The binder in this study, a nanobody, covered a patch of a phosphoesterase from Syntrophomonadaceae where helix, strand and loop residues lie close together. The target sequence may represent a single domain of the protein. All the structures here were modelled, and every statement about binding is a prediction drawn from those models, not a measurement.

Target sequence: MKIAVTGDTHGQVDKILKAIKKQQVDVIIFTGDYVRDARFLEEKLQLPVFSVAGNCDARGEEQQERQIELAQKKFFVTHGHRLYVKRGLQSLYYRAQEVEAQVAIFGHTHTPFCQEVEGIWLINPGSPTYPRGLNPKETYVIINVENNRIFPMVLSLN

Starting nanobody: EVQLQASGGGFVQPGGSLRLSCAASGATLIVLASGWFRQAPGKEREFVSAISYSFFPFHYYADSVKGRFTISRDNSKNTVYLQMNSLRAEDTATYYCAWEFIDDSGDSRIYWGQGTQVTVSS

A model of the two together, with the target as the first chain:
């Protein structure tokens, strides 16, 4: 199974749409900001999109968190603003551990992050359009799940 | 006011080693990351390495330096280090440290050091 992860698009979707189309993925996970961008991707690509609401999305527009089973792996998905991910990943990690997820996907920081921490993958796709941080790059993530193993990769949109 | 003092540059032969240091002072803000960039004459500044200050610190490296350079930190001294081994002529550049801080509103600011020269030549 091949999963695309994106979010924090903030109304600019042309680059990420084109990049994901080339990847020929099975499903998209969208971390919020803006949920309407996730609906646009779903319409244009005709693929399932699992989205969560970000801090810039209207109240009630989408779920704040999701627990999703894909290829027999449990994914915890949140935008991360309610878990204070700009200040550190401790709350995110403990929340993922509490729900017994193998993968925690978050956004909000506009900075890519992709590391396995004590048995749990913590993955932030960054932003495909408004990157932040010391080394700002337009990014997204591809996760391959094969043979009961998880292979995430951060990709640059250049 | 945050001030960054970078040091440890110098002249070294190919295959040699140097350790860069960057100390931060005057900051009471939350640190998100510290890192190193380099700029050779006539070229754009490029990323070298960074370390995050999250619950689980992570180390990032440009592909050109992986396996040769090691970033580390000493929080008691507010200092980040770059250990540079197996140096090559293409590593010749001015090296700049950068520290990313965050305020309570969630906005980040990046502060830059003055740079330290690294010269790798026979």
């Amino acid at each position: 199974m091949k999963i695309a992860v994106t979010g924090d698009t903030h109304g600019q979707v042309d680059k990420i749409l084109k990049a994901i189309k080339k990847q020929q993925v099975d499903v998209i996970i969208f971390t919020g900001d803006y949920v309407r961008d996730a609906r646009f991707l779903e319409e244009k690509l005709q693929l399932p999109v699992f989205s969560v609401a970000g801090n810039c999305d209207a109240r009630g527009e989408e779920q704040q968190e999701r627990q999703i089973e894909l290829a027999q792996k449990k994914f915890f998905v949140t935008h991360g603003h309610r878990l204070y991910v700009k200040r550190g990943l401790q709350s995110l990690y403990y929340r993922a551990q509490e729900v017994e997820a193998q993968v925690a996907i978050f956004g909000h920081t506009h900075t890519p992050f992709c590391q396995e921490v004590e048995g749990i993958w913590l993955i932030n796709p960054g932003s495909p359009t408004y990157p932040r941080g010391l080394n700002p790059k337009e990014t997204y993530v591809i996760i391959n799940v094969e043979n009961n193993r998880i292979f995430p990769m951060v990709l640059s949109l250049n | 006011e945050v001030q960054l003092q970078a040091s440890g540059g110098g002249f070294v032969q190919p295959g040699g080693s140097l350790r860069l240091s960057c100390a931060a002072s005057g900051a009471t803000l939350i640190v998100l990351a510290s890192g190193w960039f380099r700029q050779a004459p006539g070229k754009e500044r490029e990323f070298v390495s960074a370390i995050s200050y999250s619950f689980f610190p992570f180390h990032y490296y440009a592909d050109s330096v992986k396996g040769r350079f090691t970033i580390s930190r000493d929080n008691s001294k507010n200092t980040v280090y770059l250990q540079m081994n197996s140096l090559r002529a293409e590593d010749t550049a001015t090296y700049y440290c950068a520290w990313e801080f965050i305020d309570d509103s969630g906005d980040s600011r990046i502060y830059w050091g003055q740079g330290t020269q690294v010269t790798v030549s026979s």

Residues are numbered sequentially along each chain, not by an antibody scheme. The target's patch comprised helical residues V85, K86, R87, L89, Q90 and Y93, strand residues F113, Q115 and V117, and loop residues G88, E118, G133, L134 and N135. The starting nanobody could not be placed on the target with confidence. Each step mutated the best design so far and was compared with it.

## Step 1: E100T

E100T, in CDR3, was predicted to be deleterious. It exchanged a long acidic side chain for a short, branched, uncharged one. Neither version had a reliable pose, so contacts could not explain the loss, and E100 was kept.

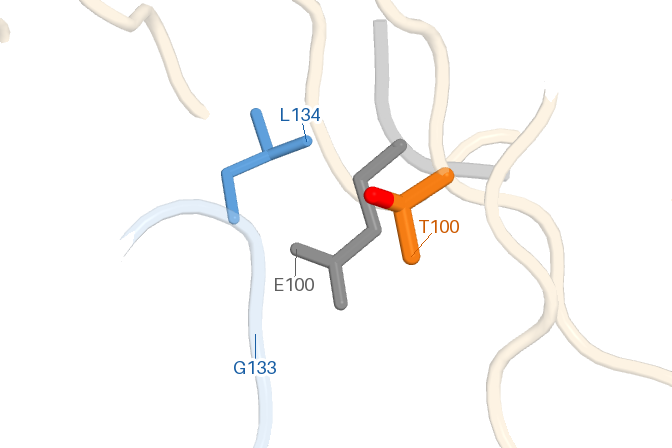
The binder's E100T is shown with target G133 and L134, with the old side chain gray, the new one orange and target residues blue. Dashes in these pictures mark polar contacts in a single prediction; the discussion ignores those that don't recur across predictions.

## Step 2: G106F

Predicted binding was about the same with G106F, also in CDR3. An aromatic ring in place of glycine offers much more surface for packing, but the nanobody's placement stayed uncertain and no contact could be assigned. The starting design remained the best so far.

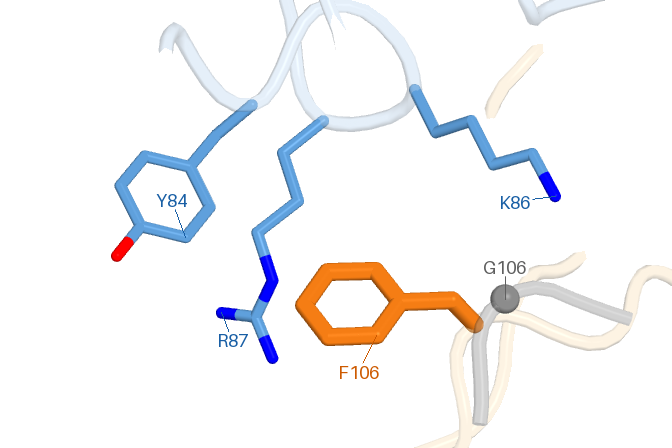
G106F is shown with target Y84, K86 and R87.

## Step 3: F56Y

F56Y, in CDR2, was predicted to be beneficial and was carried forward. The model now settled on a pose, in which Y56 just grazed the target's E116, V117 and E118. Tyrosine keeps the ring of phenylalanine and adds a hydroxyl, which plausibly suits a spot where a valine lies between two acidic residues. Such light contact, however, did not fully explain the gain.

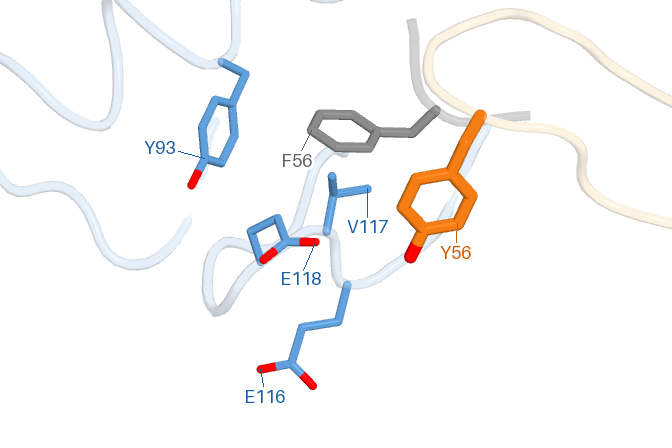
F56Y is shown with target Y93, E116, V117 and E118.

## Step 4: I30V

The CDR1 mutation I30V was predicted to be neutral. Both isoleucine and the smaller valine only brushed the target's R87, so there was little packing to lose. Elsewhere, the binder's Y56 gained packing on V117 and a hydrogen bond to E118, while its F55 lost a backbone hydrogen bond to Q90. These shifts brought no net gain, and I30 stayed.

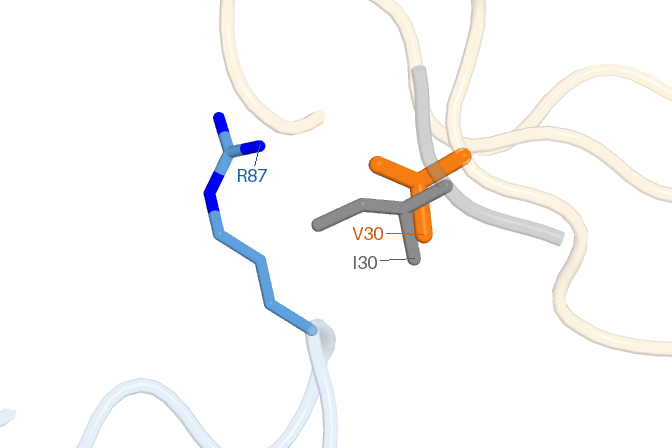
I30V is shown with target R87.

## Step 5: S54L

With S54L, in CDR2, predicted binding was stronger, and the mutation was kept. Serine had formed a backbone-to-backbone hydrogen bond with the target's L89 and packed against L89 and F113. Leucine preserved all of this, and its larger nonpolar side chain probably filled the space beside those two hydrophobic residues better.

The binder's Y56 also gained packing on V117 and E118 and a hydrogen bond to E118, while F55 lost its backbone bond to Q90. Nearly the same shifts had brought no benefit in step 4, which suggests that the leucine itself mattered more.

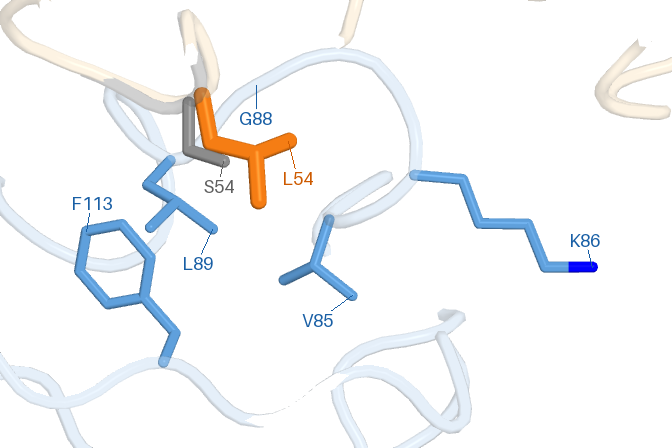
S54L is shown with target V85, K86, G88, L89 and F113.

## Step 6: L54P+I110M

L54P+I110M was predicted to be strongly deleterious and was discarded. Beforehand, L54 had made its backbone bond and packing contacts, and I110 in CDR3 had rested on the target's L134. Afterwards the nanobody had no dependable pose. Proline lacks an amide hydrogen and restricts the backbone, so it may have disrupted the pairing with L89, while flexible methionine may have fitted L134 less well. Since the mutations came together, neither could be blamed alone.

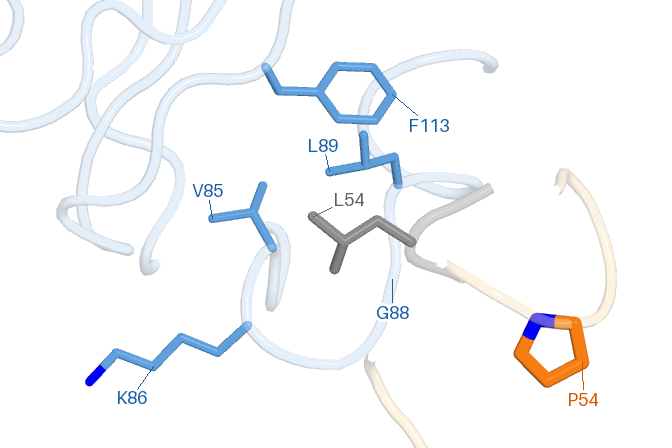
L54P is shown with target V85, K86, G88, L89 and F113, with the variant laid onto the earlier design's pose.

## Step 7: F58Y

Predicted binding was far weaker after F58Y, in CDR2. Phenylalanine had lain across the target's strand residues F113, Q115 and V117, whereas tyrosine packed only on Q115. The binder's Y56 also lost its packing on E118. The likely reason is that this snug, largely nonpolar site could not accommodate a hydroxyl without displacing the ring. The same substitution had been favorable at position 56, so its value depended on the surroundings. F58 was retained.

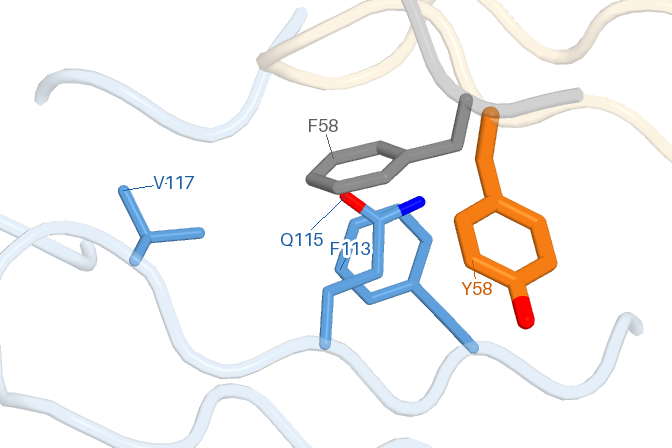
F58Y is shown with target F113, Q115 and V117.

## Step 8: F55T

F55T, in CDR2, was predicted to be highly deleterious. The phenylalanine had packed against the target's L89, Q90, Y93 and V117, spanning helix and strand. With threonine, the model no longer placed the nanobody confidently. A small polar side chain presumably could not bridge those surfaces, and the mutation was dropped.

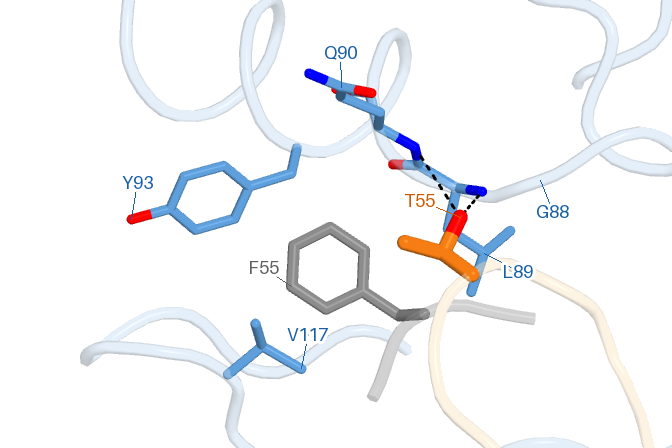
F55T is shown with target G88, L89, Q90, Y93 and V117.

## Step 9: G35L

G35L, at the end of CDR1, made predicted binding much weaker. Glycine had been in only marginal contact with the target's L134, and the leucine variant had no reliable pose. Leucine may have crowded L134 or disturbed the nanobody's own packing, though the contacts could not distinguish these possibilities. A nearby hydrophobic residue does not guarantee room for another, and G35 stayed.

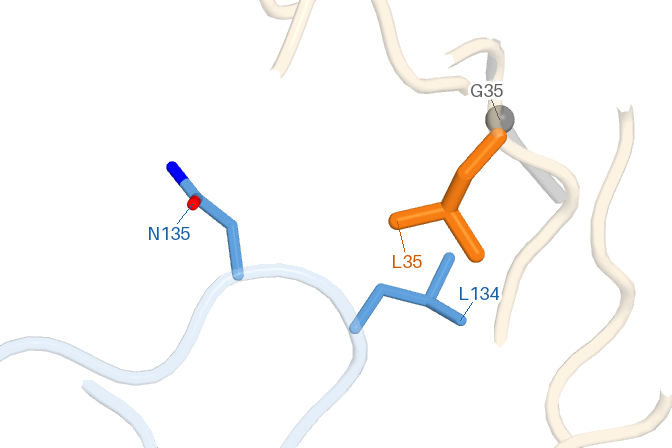
G35L is shown with target L134 and N135, with the variant laid onto the earlier design's pose.

## Step 10: F55W

Predicted binding weakened with F55W, in CDR2. Tryptophan packed against the same target residues as phenylalanine had, namely L89, Q90, Y93 and V117, so the contacts alone did not explain the decline. Together with the larger loss from threonine, it suggested a site that needs a sizeable hydrophobic group but fits one ring better than two fused rings. F55 was kept.

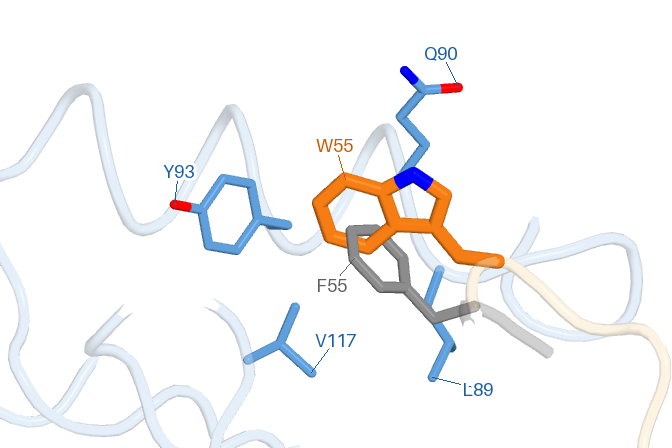
F55W is shown with target L89, Q90, Y93 and V117.

## Step 11: G106D

G106D, in CDR3, was predicted to be beneficial and entered the best design so far. Glycine had only skimmed the target's K86 and R87, but aspartate formed a salt bridge with R87. A carboxylate is a natural partner for this positively charged stretch. Phenylalanine had been neutral here, albeit in a design without a settled pose, so charge pairing seemed a likelier explanation than added bulk.

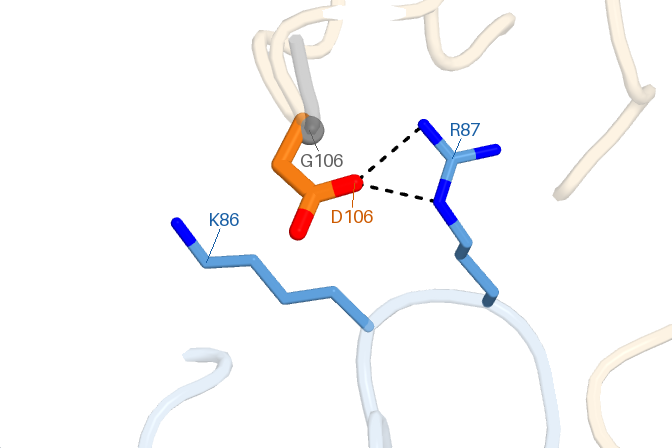
G106D is shown with target K86 and R87.

## Step 12: F58Y

F58Y, now made in the design carrying D106, was again predicted to be strongly deleterious. The ring's packing on the target's F113, Q115 and V117 gave way to faint contact with C114 and Q115.

The wider interface also rearranged. The binder's F55 gained packing on L122, and the backbone of its P57 bonded to Q115. Its Y60 exchanged a hydrogen bond to Q115 for one to the backbone of P112, and its F37 lost packing on N135. The new contacts evidently did not compensate, which reinforced the inference that position 58 needed a ring without a hydroxyl. The mutation was rejected.

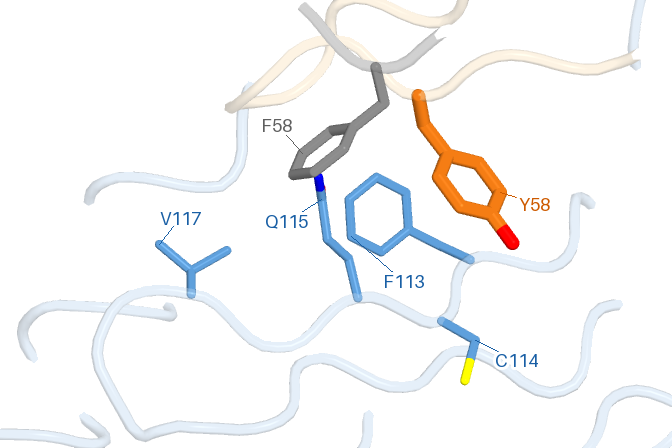
F58Y is shown with target F113, C114, Q115 and V117.

## Step 13: I30K+P57D

Predicted binding was stronger with I30K+P57D, and both mutations were carried forward. In CDR1, I30 had made only slight contact with the target's R87, whereas K30 packed against it and hydrogen bonded to its backbone. Lysine beside arginine may seem unfavorable, but its long chain can lie along a neighbor while its amine reaches a backbone carbonyl, which neither isoleucine nor valine can do.

In CDR2, neither P57 nor D57 held a steady contact with the target, although replacing proline could have altered the loop's flexibility. The two mutations were not tested separately, so the gain belonged to the pair.

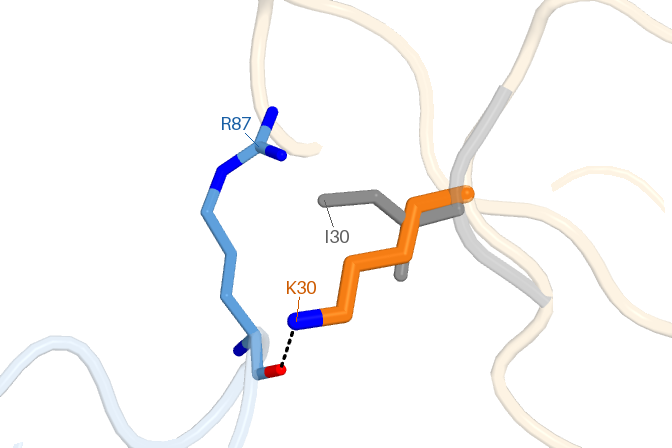
I30K is shown with target R87.

## Step 14: D103Y

The CDR3 mutation D103Y was predicted to be deleterious. Aspartate had taken part in a backbone hydrogen bond with the target's R87, while tyrosine made no lasting contact. The bulky ring may have changed the loop's shape, and removing a negative charge near K86 and R87 may have added to the cost. D103 was retained.

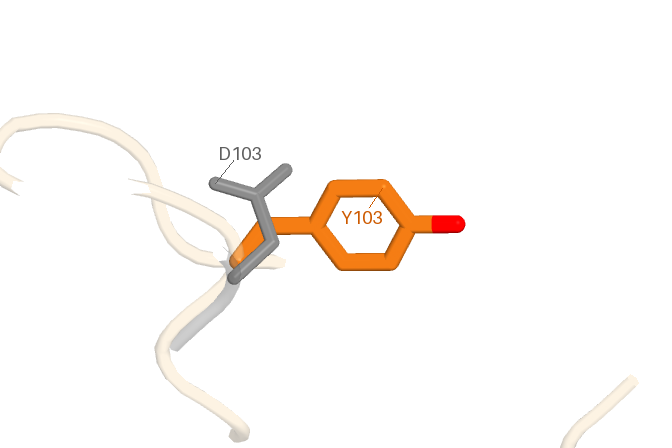
D103Y is shown, with no target residue close enough to be drawn.

## Step 15: S105T

S105T, also in CDR3, left predicted binding essentially unchanged. Neither serine nor threonine touched the target consistently, so the extra methyl group probably had nothing to engage. The mutation was not kept.

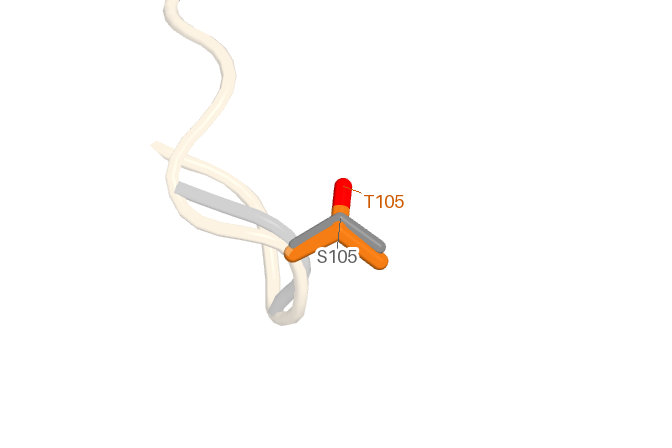
S105T is shown, with no target residue close enough to be drawn.

## Step 16: L32V

L32V, in CDR1, was predicted to be neutral. Leucine had lightly touched the target's K86 and R87, and the shorter valine grazed only K86. The binder's D106 gained a backbone hydrogen bond with K86, while L54 lost its packing on F113. These changes may have offset each other, and L32 stayed.

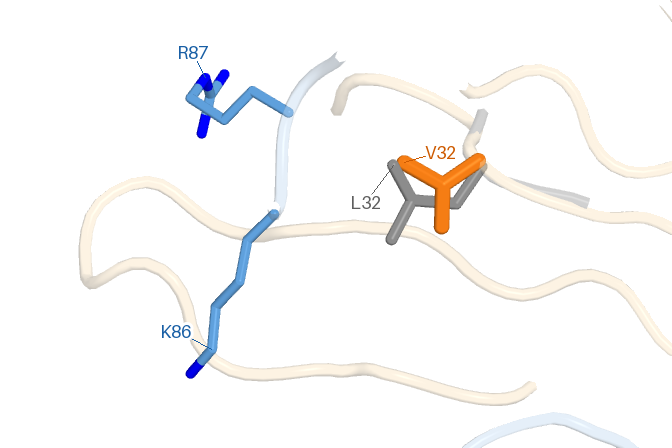
L32V is shown with target K86 and R87.

## The resulting design

The best design overall came from step 13 and carried I30K+S54L+F56Y+P57D+G106D. Its predicted binding was far stronger than that of the starting nanobody, and its interface was modelled with confidence.

Final nanobody: EVQLQASGGGFVQPGGSLRLSCAASGATLKVLASGWFRQAPGKEREFVSAISYLFYDFHYYADSVKGRFTISRDNSKNTVYLQMNSLRAEDTATYYCAWEFIDDSDDSRIYWGQGTQVTVSS

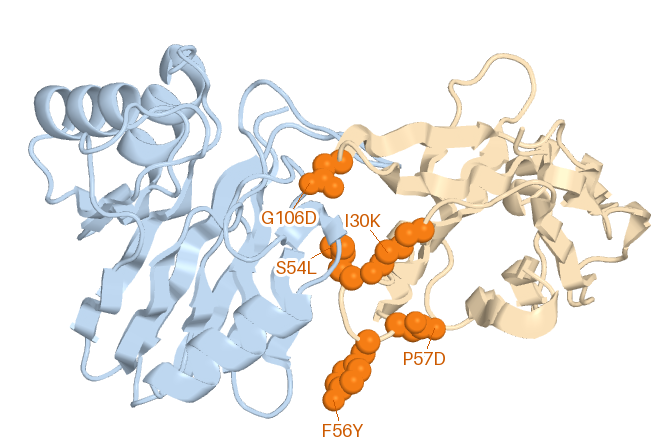
The whole final complex is shown with the target pale blue, the binder pale orange and the side chains that differ from the start as orange spheres.

## What this target wants from a binder

The predictions favored closely fitted hydrophobic side chains in CDR2, against the target's L89, Y93, F113 and V117. These were leucine at binder position 54, with its backbone bonded to L89, and phenylalanine at 55 and 58. Tyrosine suited the more polar edge, where Y56 bonded to E118 and framework Y60 to Q115.

Around the target's R87, the models favored acidic residues at binder positions 103 and 106, with I102 packing against K86 and R87. Lysine at 30 reached the R87 backbone, though it was favored only in combination with D57. The target's L134 and N135 formed a further packing surface, with the binder's A33, E100 and I110 on L134, F47 on N135, and F37 on both.

The predictions argued against a hydroxyl on the ring at 58, threonine or tryptophan at 55, leucine at 35, tyrosine at 103 and the L54P+I110M pair. They also disfavored threonine at 100, though without a reliable pose. Conservative changes at the lightly engaged or noncontacting positions 30, 32 and 105 made little predicted difference.